A glutamate on one of the target's helices is the most distinctive residue of this site, a negative charge set between a histidine and an asparagine. The target is the damage-inducible protein CinA from Alphaproteobacteria, and the binder is a nanobody, numbered sequentially along its chain. Every structure and binding effect described here is computed; nothing is measured.

Target sequence: MNFDKKTYTLASDIIKISSRIGHRIIVAESCTGGLISAALTEVSGAGKVIEGGFFVYSNEMKFKQLGISEDLYMEYGSVSKEMAYQMAHGALENSNANIALGVTGIAGPTGGTPEKPVGLVHICALQKNGDKFEMKYIFRGEDRSGIRMKTVGEALTILKQIIDKNQYA

Starting nanobody: QVQLQESGGGLVQAGGSLRLSCAASGSVFSLYRMTWYRQAPGKQREWVATMFLADYELYASSVEGRFTLSRDNAKNTVYLQMNSLKPEDTAVYYCNLSNRFERYWGQGTQVTVSS

Structure prediction before any mutation:
Amino acid sequence: MNFDKKTYTLASDIIKISSRIGHRIIVAESCTGGLISAALTEVSGAGKVIEGGFFVYSNEMKFKQLGISEDLYMEYGSVSKEMAYQMAHGALENSNANIALGVTGIAGPTGGTPEKPVGLVHICALQKNGDKFEMKYIFRGEDRSGIRMKTVGEALTILKQIIDKNQYA
Amino acid sequence: QVQLQESGGGLVQAGGSLRLSCAASGSVFSLYRMTWYRQAPGKQREWVATMFLADYELYASSVEGRFTLSRDNAKNTVYLQMNSLKPEDTAVYYCNLSNRFERYWGQGTQVTVSS
């Protein structure tokens, strides 16, 4: 097991609760390389909850696999709240999931600008009814692996918050 | 097969308003993306606005604050409310309905804004 105990506990809670309420989850990942999906599928019983995932590392894969608009990419870039939303939306569109994550960011050590620095990450959680939760992070003082793993932690935290709300709705 | 029909175009004075409609036959709007494009004579088609799920809408900077998308799922119709129109908004407006595999285009509706 390559994930710390806090990460595993979050994933375990997500799987248990989502299985109980009959919700399925899909993840669209770029900068995390599939690590969010791996953390969730580390849990026994994940197959009842995890619909699948998209690893859309190049912009071309975002267009082809998730149907993301090139016009919107040109307007907002590949690391933006708008891209994270479109990734989550595309994942929902191409699945039977109730909840999708879209995750995009700049893991470094290169690729940053003053406006979009290394460590910038956008996460969108989107439900089929249109409810969304959007977060922006800048993980300063982290190397590439650190940025990716902090992103996993925050993505699971967001999923946990949504699932907690859904079980009492 | 989805077919799209735009309507609501016309001639209007600068500062005026128009509401464009895009009616779809046989489609489910909830997961499709609906986009308005426009094309002025001799220019390339440009993106105007896109509607996603429910309340998520994105607008080109040239129209933000003046144009508003809305949807009536019972009528399979999407609307573009165009306020504070400028001569620069003169174009043929096209609606586009799309997902990963499918793209549908209407025939367009002319909007002419006189000074």
């Amino acid at each position: 097991m390559n994930f710390d105990k806090k990460t595993y506990t979050l994933a375990s809670d997500i799987i248990k609760i989502s299985s109980r309420i009959g919700h399925r989850i899909i993840v669209a990942e770029s900068c995390t390389g599939g690590l969010i999906s791996a953390a969730l599928t580390e849990v026994s019983g994940a197959g009842k909850v995890i619909e699948g995932g998209f690893f859309v590392y190049s912009n071309e894969m975002k267009f082809k696999q998730l149907g993301i608009s090139e016009d919107l990419y040109m307007e907002y870039g590949s690391v933006s709240k708008e891209m994270a939303y479109q990734m989550a939306h595309g994942a929902l569109e191409n699945s039977n999931a109730n909840i999708a994550l879209g995750v995009t960011g700049i893991a470094g050590p290169t690729g940053g600008t003053p406006e979009k620095p290394v460590g910038l990450v956008h996460i969108c959680a989107l439900q089929k009814n249109g409810d969304k939760f959007e977060m922006k992070y800048i993980f300063r003082g982290e190397d590439r692996s650190g940025i990716r793993m902090k992103t996993v932690g925050e993505a699971l935290t967001i999923l946990k918050q949504i699932i907690d709300k859904n079980q009492y709705a | 097969q989805v077919q799209l029909q735009e309507s609501g175009g016309g001639l209007v004075q600068a500062g005026g308003s128009l509401r464009l409609s895009c009616a779809a036959s046989g489609s489910v709007f909830s997961l499709y993306r609906m986009t308005w494009y426009r094309q002025a004579p001799g220019k390339q088609r440009e993106w105007v606005a896109t509607m996603f799920l429910a309340d998520y809408e994105l607008y080109a900077s040239s129209v933000e604050g003046r144009f508003t998308l809305s949807r009536d799922n019972a009528k399979n119709t999407v609307y573009l409310q165009m306020n504070s129109l400028k001569p620069e908004d003169t174009a043929v407006y096209y609606c586009n309905l799309s997902n990963r595999f499918e793209r549908y285009w209407g025939q367009g509706t002319q909007v002419t804004v006189s000074s």

That glutamate is the target's Glu93, and at the start it forms a salt bridge with the binder's Arg33 in CDR1. CDR2 covers the target's Leu72, Tyr85 and His89, while CDR3 reaches its Gln65 and Asn94. Each design adds mutations to the best sequence so far, called the parent sequence.

## Design 1: positions 31 and 33

Here is what valine in place of Leu31 and threonine in place of Arg33 do to this binder: they sharply lower predicted affinity. In the parent sequence, Leu31 grazes the target's His89 and Glu93, while Arg33 pairs with Glu93 and hydrogen-bonds to the Gly67 backbone. The variant has no reliable modelled pose, so neither CDR1 mutation can be singled out. Both are dropped.

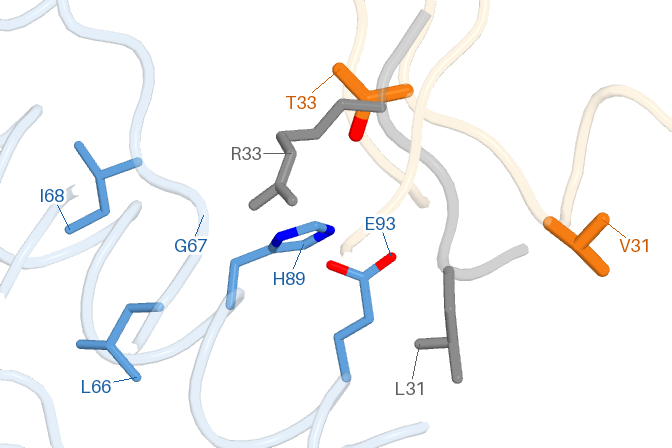
Valine in place of Leu31 and threonine in place of Arg33 near the target's Gly67, His89 and Glu93, with old side chains gray, new ones orange and target residues blue. Throughout, dashed lines are the polar contacts of just the one model drawn; some don't hold up in repeat predictions, and the text doesn't count them.

## Design 2: position 31

For the variant with only valine in place of Leu31, the interface is predicted to bind far worse. Valine, a carbon shorter, makes no lasting contact with the target, and the binder's Leu53 loses its packing on the target's Gly130. Even leucine's light touch may help seat CDR1 in this sequence. The parent sequence stands.

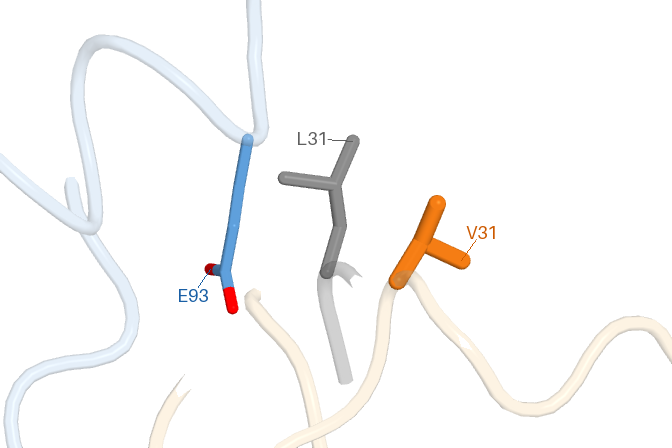
Valine in place of Leu31, with the target's Glu93.

## Design 3: positions 31 and 99

After valine in place of Leu31 and glutamine in place of Asn99, the binder is expected to gain affinity over the parent sequence. Val31 now packs against the target's Leu92, Glu93 and Lys128, while Gln99 in CDR3 only brushes Glu93, where asparagine packs. The binder's Tyr32, Ser98 and Phe101 gain hydrogen bonds to the target's His89, Glu93 and Asn94 respectively, although the bond from framework Tyr37 to the target's Asp71 disappears.

Only Gln99 separates this from design 2, so it appears to let the loops settle in a way that suits valine. Both mutations are carried forward.

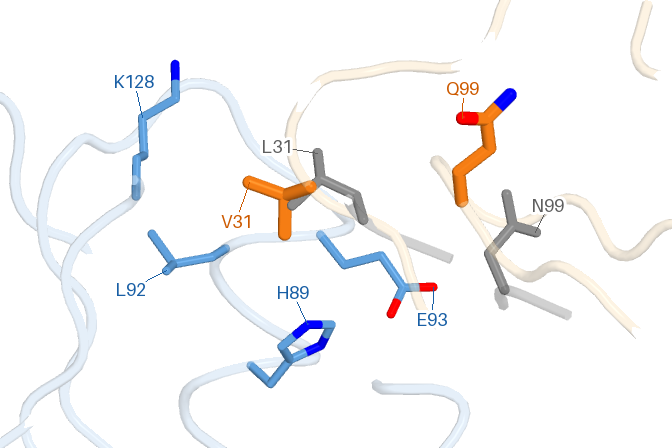
Valine in place of Leu31 and glutamine in place of Asn99, with the target's His89, Leu92, Glu93 and Lys128.

## Design 4: positions 58 and 98

Consider isoleucine in place of Leu58 and aspartate in place of Ser98. Relative to the parent sequence, predicted affinity is greatly lowered. In CDR2, Ile58 keeps the packing on the target's Leu72 but trades Glu82 for Tyr76. In CDR3, Asp98 loses serine's hydrogen bond to the target's Glu93. Repulsion between carboxylates is a plausible cause, though the isoleucine may contribute. Neither is kept.

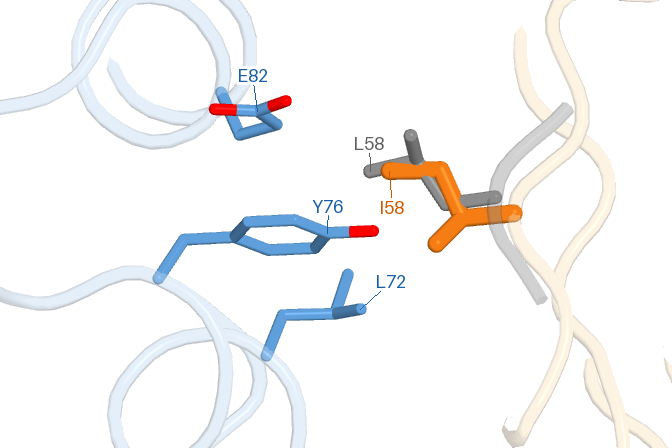
Isoleucine in place of Leu58, with the target's Leu72, Tyr76 and Glu82.

## Design 5: positions 33 and 98

The model's output for threonine in place of Arg33 and glutamine in place of Ser98 is improved binding. Thr33 replaces the salt bridge to the target's Glu93 with a hydrogen bond and lets go of Gly67. Gln98, longer than serine, still bonds to Glu93 and takes over arginine's packing and hydrogen bond at the target's Gly67. The binder's Thr50 and Phe52 also gain packing on the target's Leu72.

One loop seems to inherit the other's job, which may explain why threonine is accommodated here and not in design 1. The pair enters the parent sequence.

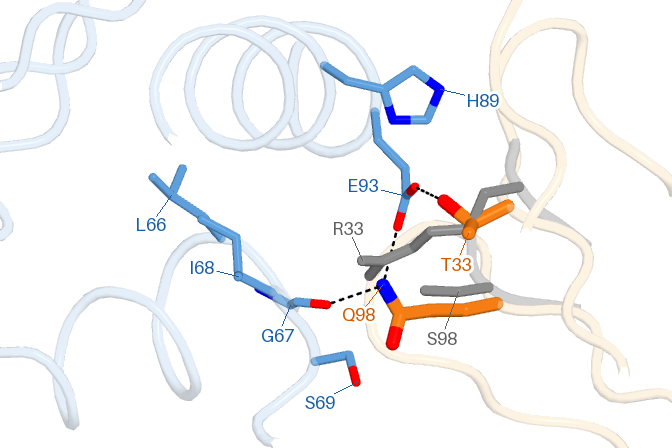
Threonine in place of Arg33 and glutamine in place of Ser98, with the target's Gly67, His89 and Glu93.

## Design 6: positions 32 and 56

Here is what aspartate in place of Tyr32 and glycine in place of Tyr56 do: they cut predicted affinity severely. In the parent sequence, Tyr32 bonds through its backbone to the target's His89, and Tyr56 in CDR2 lies against the target's Tyr85 and Lys132. Glycine removes that ring and aspartate adds a charge, but with no dependable pose the blame cannot be divided. Both are discarded.

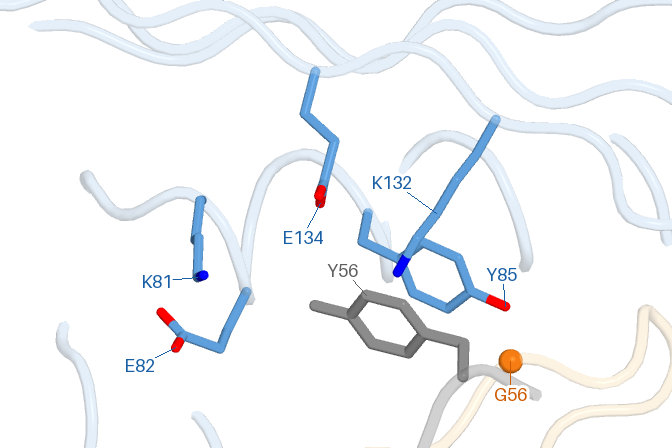
Glycine in place of Tyr56, with the target's Glu82, Tyr85 and Lys132.

## Design 7: positions 30 and 32

For the variant with aspartate in place of Ser30 and arginine in place of Tyr32, the modelled interface binds about as well as before. Serine's faint contact with the target's Lys128 goes, and aspartate forms no salt bridge in its stead. Arg32 keeps the bond to the target's His89, plausibly because it comes from the backbone. The parent sequence is unchanged.

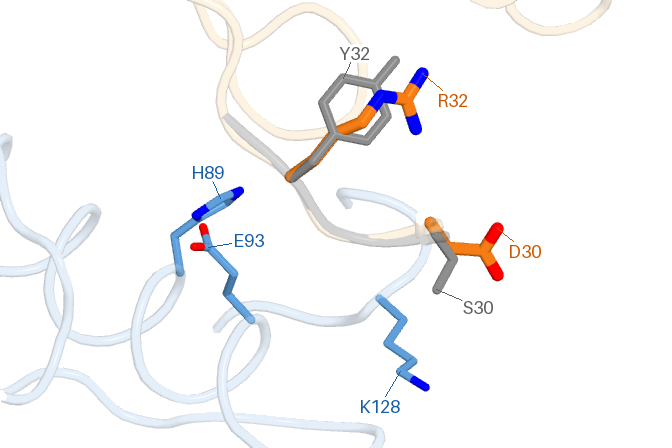
Aspartate in place of Ser30 and arginine in place of Tyr32, with the target's His89, Glu93 and Lys128.

## Design 8: position 33

After isoleucine in place of Thr33, the binder shows a predicted loss in affinity. Isoleucine packs on the target's His89 but has no hydroxyl to bond with Glu93. The binder's Leu53 also loses a backbone hydrogen bond to the target's Tyr85. Both side chains branch at the same carbon, which suggests that this spot favors polarity over extra hydrophobic bulk. Threonine stays.

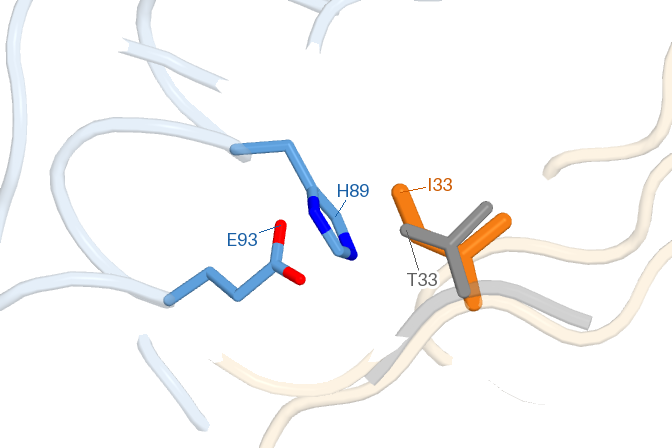
Isoleucine in place of Thr33, with the target's His89 and Glu93.

## Design 9: positions 32 and 52

Consider arginine in place of Tyr32 and tryptophan in place of Phe52. Computed affinity is lowered relative to the parent sequence. Trp52 covers the same target residues as phenylalanine: Leu72, Tyr85, Gln86 and His89. Around it, Arg32 loses the backbone bond to the target's His89, and the binder's Trp47 and Thr50 lose some packing. Since design 7 tolerates arginine, crowding by the larger ring is the likelier explanation, though unproven. Neither is retained.

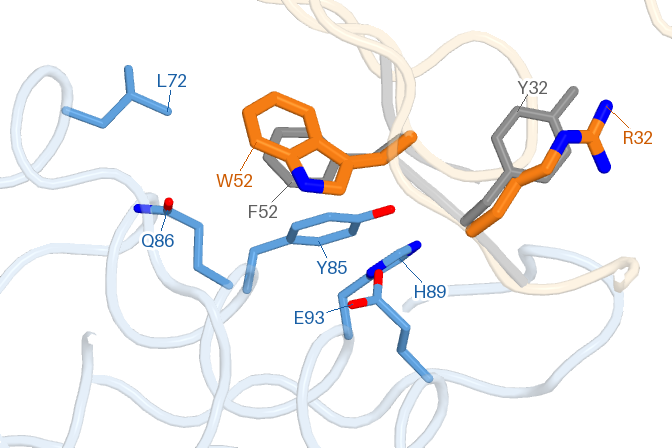
Arginine in place of Tyr32 and tryptophan in place of Phe52, with the target's Leu72, Tyr85, Gln86 and His89.

## Design 10: position 101

For leucine in place of Phe101, the model reports improved binding. Phenylalanine at this CDR3 position packs on the target's Gln65 and Asn94, and leucine on Asn94 alone. The contacts do not explain the gain, though a smaller hydrophobic side chain may fit this polar edge more easily. Leu101 joins the parent sequence.

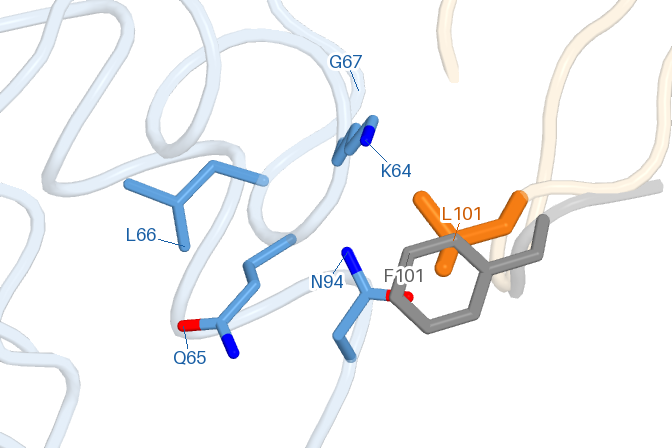
Leucine in place of Phe101, with the target's Gln65 and Asn94.

## Design 11: positions 32 and 56

Here is what tryptophan in place of Tyr32 and aspartate in place of Tyr56 do: they lower expected affinity. Asp56 keeps the packing on the target's Tyr85 and Lys132, adding a hydrogen bond to the first and a salt bridge to the second. Trp32 loses the backbone bond to the target's His89. Either mutation could be responsible, and a surface salt bridge often barely repays the cost of shedding water. Both tyrosines remain.

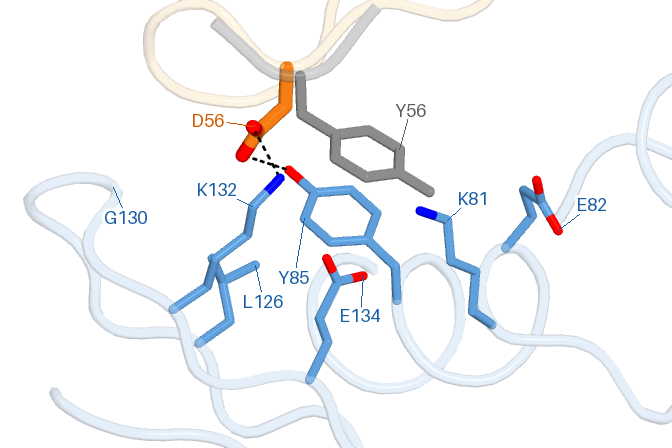
Aspartate in place of Tyr56, with the target's Tyr85, Lys132 and Glu134.

## Design 12: positions 99 and 101

For the variant with lysine in place of Gln99 and asparagine in place of Leu101, the interface is computed to bind much worse. Despite its positive charge, Lys99 only grazes the target's Glu93, as glutamine does. Asn101 gives up leucine's packing on the target's Asn94 and just reaches Lys64. The binder's Thr33 and Gln98 both lose their hydrogen bonds to Glu93, suggesting that the pair unsettles the loops. Both mutations are set aside.

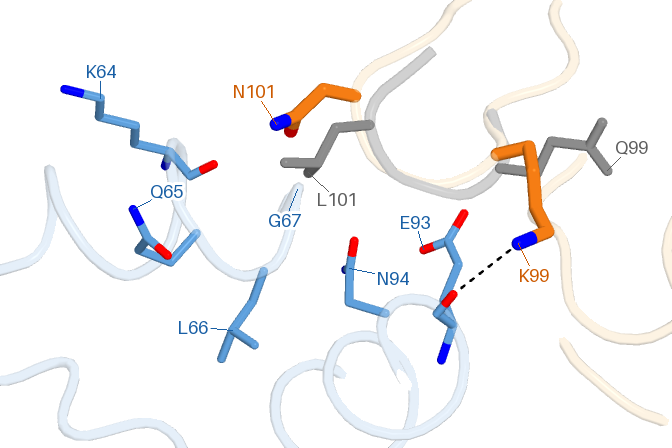
Lysine in place of Gln99 and asparagine in place of Leu101, with the target's Lys64, Glu93 and Asn94.

## Design 13: position 32

After methionine in place of Tyr32, predicted affinity is roughly level with the parent sequence. The backbone bond to the target's His89 fades to a light touch, and the binder's Thr33 and Gln98 again lose their bonds to the target's Glu93. These contacts do not account for the unchanged result, and they warn against explaining design 12 by those bonds alone. Tyrosine is kept.

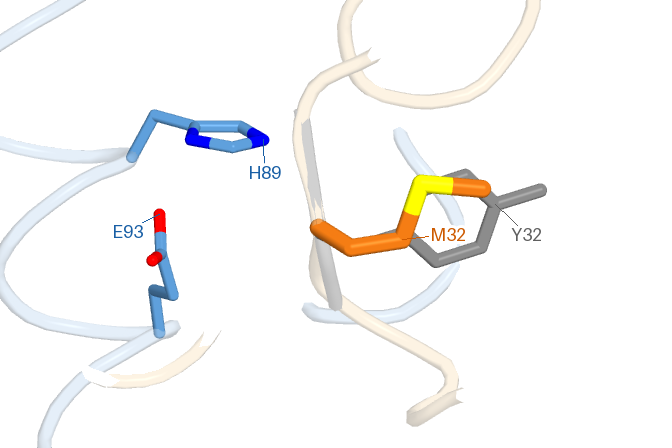
Methionine in place of Tyr32, with the target's His89 and Glu93.

## Design 14: positions 54 and 100

Consider tyrosine in place of Ala54 and threonine in place of Arg100. Modelled affinity is lowered by a wide margin. In CDR2, Tyr54 packs on the target's Asn129 and Gly130, which alanine only skims. In CDR3, arginine hydrogen-bonds to the target's Asn96 and Ser95 backbone, whereas Thr100 offers just its own backbone to Glu93. Losing arginine's reach may matter, as may the bulk at 54. Neither goes forward.

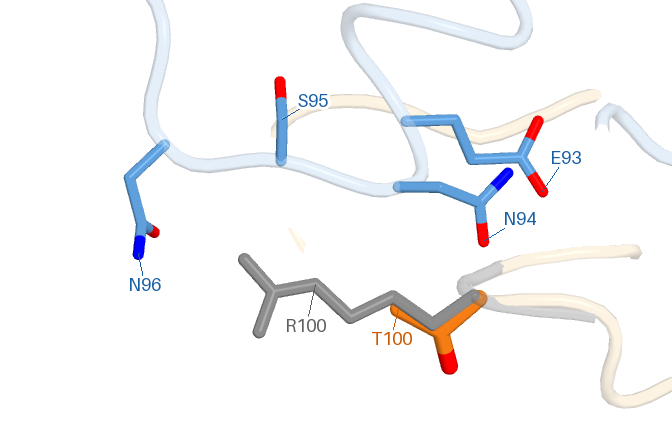
Threonine in place of Arg100, with the target's Glu93, Ser95 and Asn96.

## Design 15: positions 52 and 54

The prediction for leucine in place of Phe52 and glycine in place of Ala54 is improved binding. Leu52 releases the target's Leu72 but still packs on Tyr85, Gln86 and His89, while Gly54 lightly touches the target's Tyr85, Gly130 and Lys132. The binder's Thr33 gains a hydrogen bond to the target's His89 and a backbone bond to Glu93, although Leu53 and Tyr56 lose some packing. A slimmer CDR2 may let CDR1 sit closer, consistent with designs 9 and 14. The mutations are adopted together and share the credit.

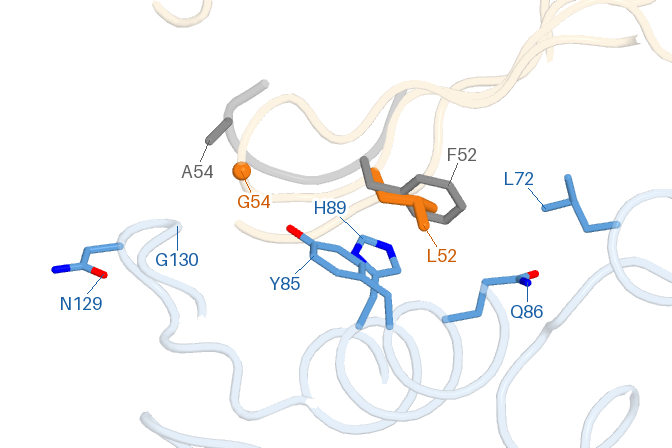
Leucine in place of Phe52 and glycine in place of Ala54, with the target's Tyr85, Gln86, His89 and Gly130.

## Design 16: positions 29 and 98

Here is what proline in place of Phe29 and serine in place of Gln98 do: they reduce predicted affinity. Neither residue at 29 makes lasting contact with the target, though proline could reshape CDR1. Ser98 loses glutamine's hydrogen bonds to the target's Gly67 backbone and Glu93. With Arg33 gone, serine is probably too short to cover Gly67. The parent sequence stands.

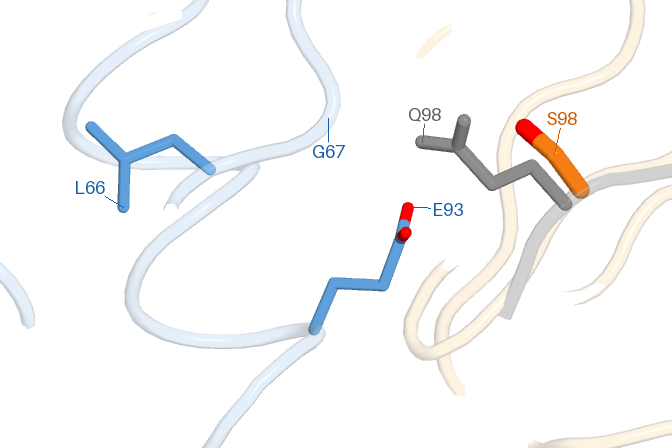
Serine in place of Gln98, with the target's Gly67 and Glu93.

## What this target wants

The best sequence overall is design 15, which has a confidently modelled interface and is predicted to bind far better than the start.

Final nanobody: QVQLQESGGGLVQAGGSLRLSCAASGSVFSVYTMTWYRQAPGKQREWVATMLLGDYELYASSVEGRFTLSRDNAKNTVYLQMNSLKPEDTAVYYCNLQQRLERYWGQGTQVTVSS

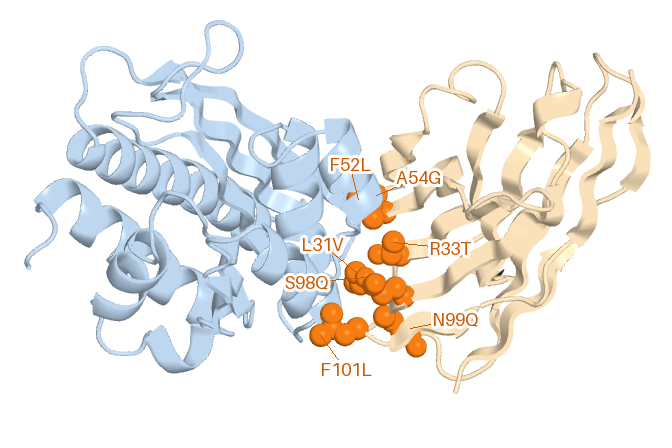
The whole final complex, with the target pale blue, the binder pale orange and side chains that differ from the start as orange spheres.

The predictions favor neutral hydrogen-bonding side chains around the target's Glu93: a short threonine at binder position 33, which also meets His89, and a longer glutamine at 98, which spans to Gly67. Val31 packs on the target's Leu92 and Lys128, but is favored only in the company of Gln99.

Against the target's Leu72, Tyr85 and His89, the models favor hydrophobic cover from the binder's Trp47, Leu52, Leu53, Tyr56 and Leu58, with little bulk at 54. In CDR3 they favor a long, polar Arg100 reaching the target's Ser95 and Asn96, and leucine at 101 against its Asn94. Binder position 32 tolerates some variety.

The clearest substitutions to avoid are isoleucine at 33 and valine at 31 without its partner. On the weaker evidence of paired mutations, the predictions also disfavor acidic or short residues at 98, large rings at 52 or 54, lysine at 99, asparagine at 101, and removing Tyr56 or Arg100.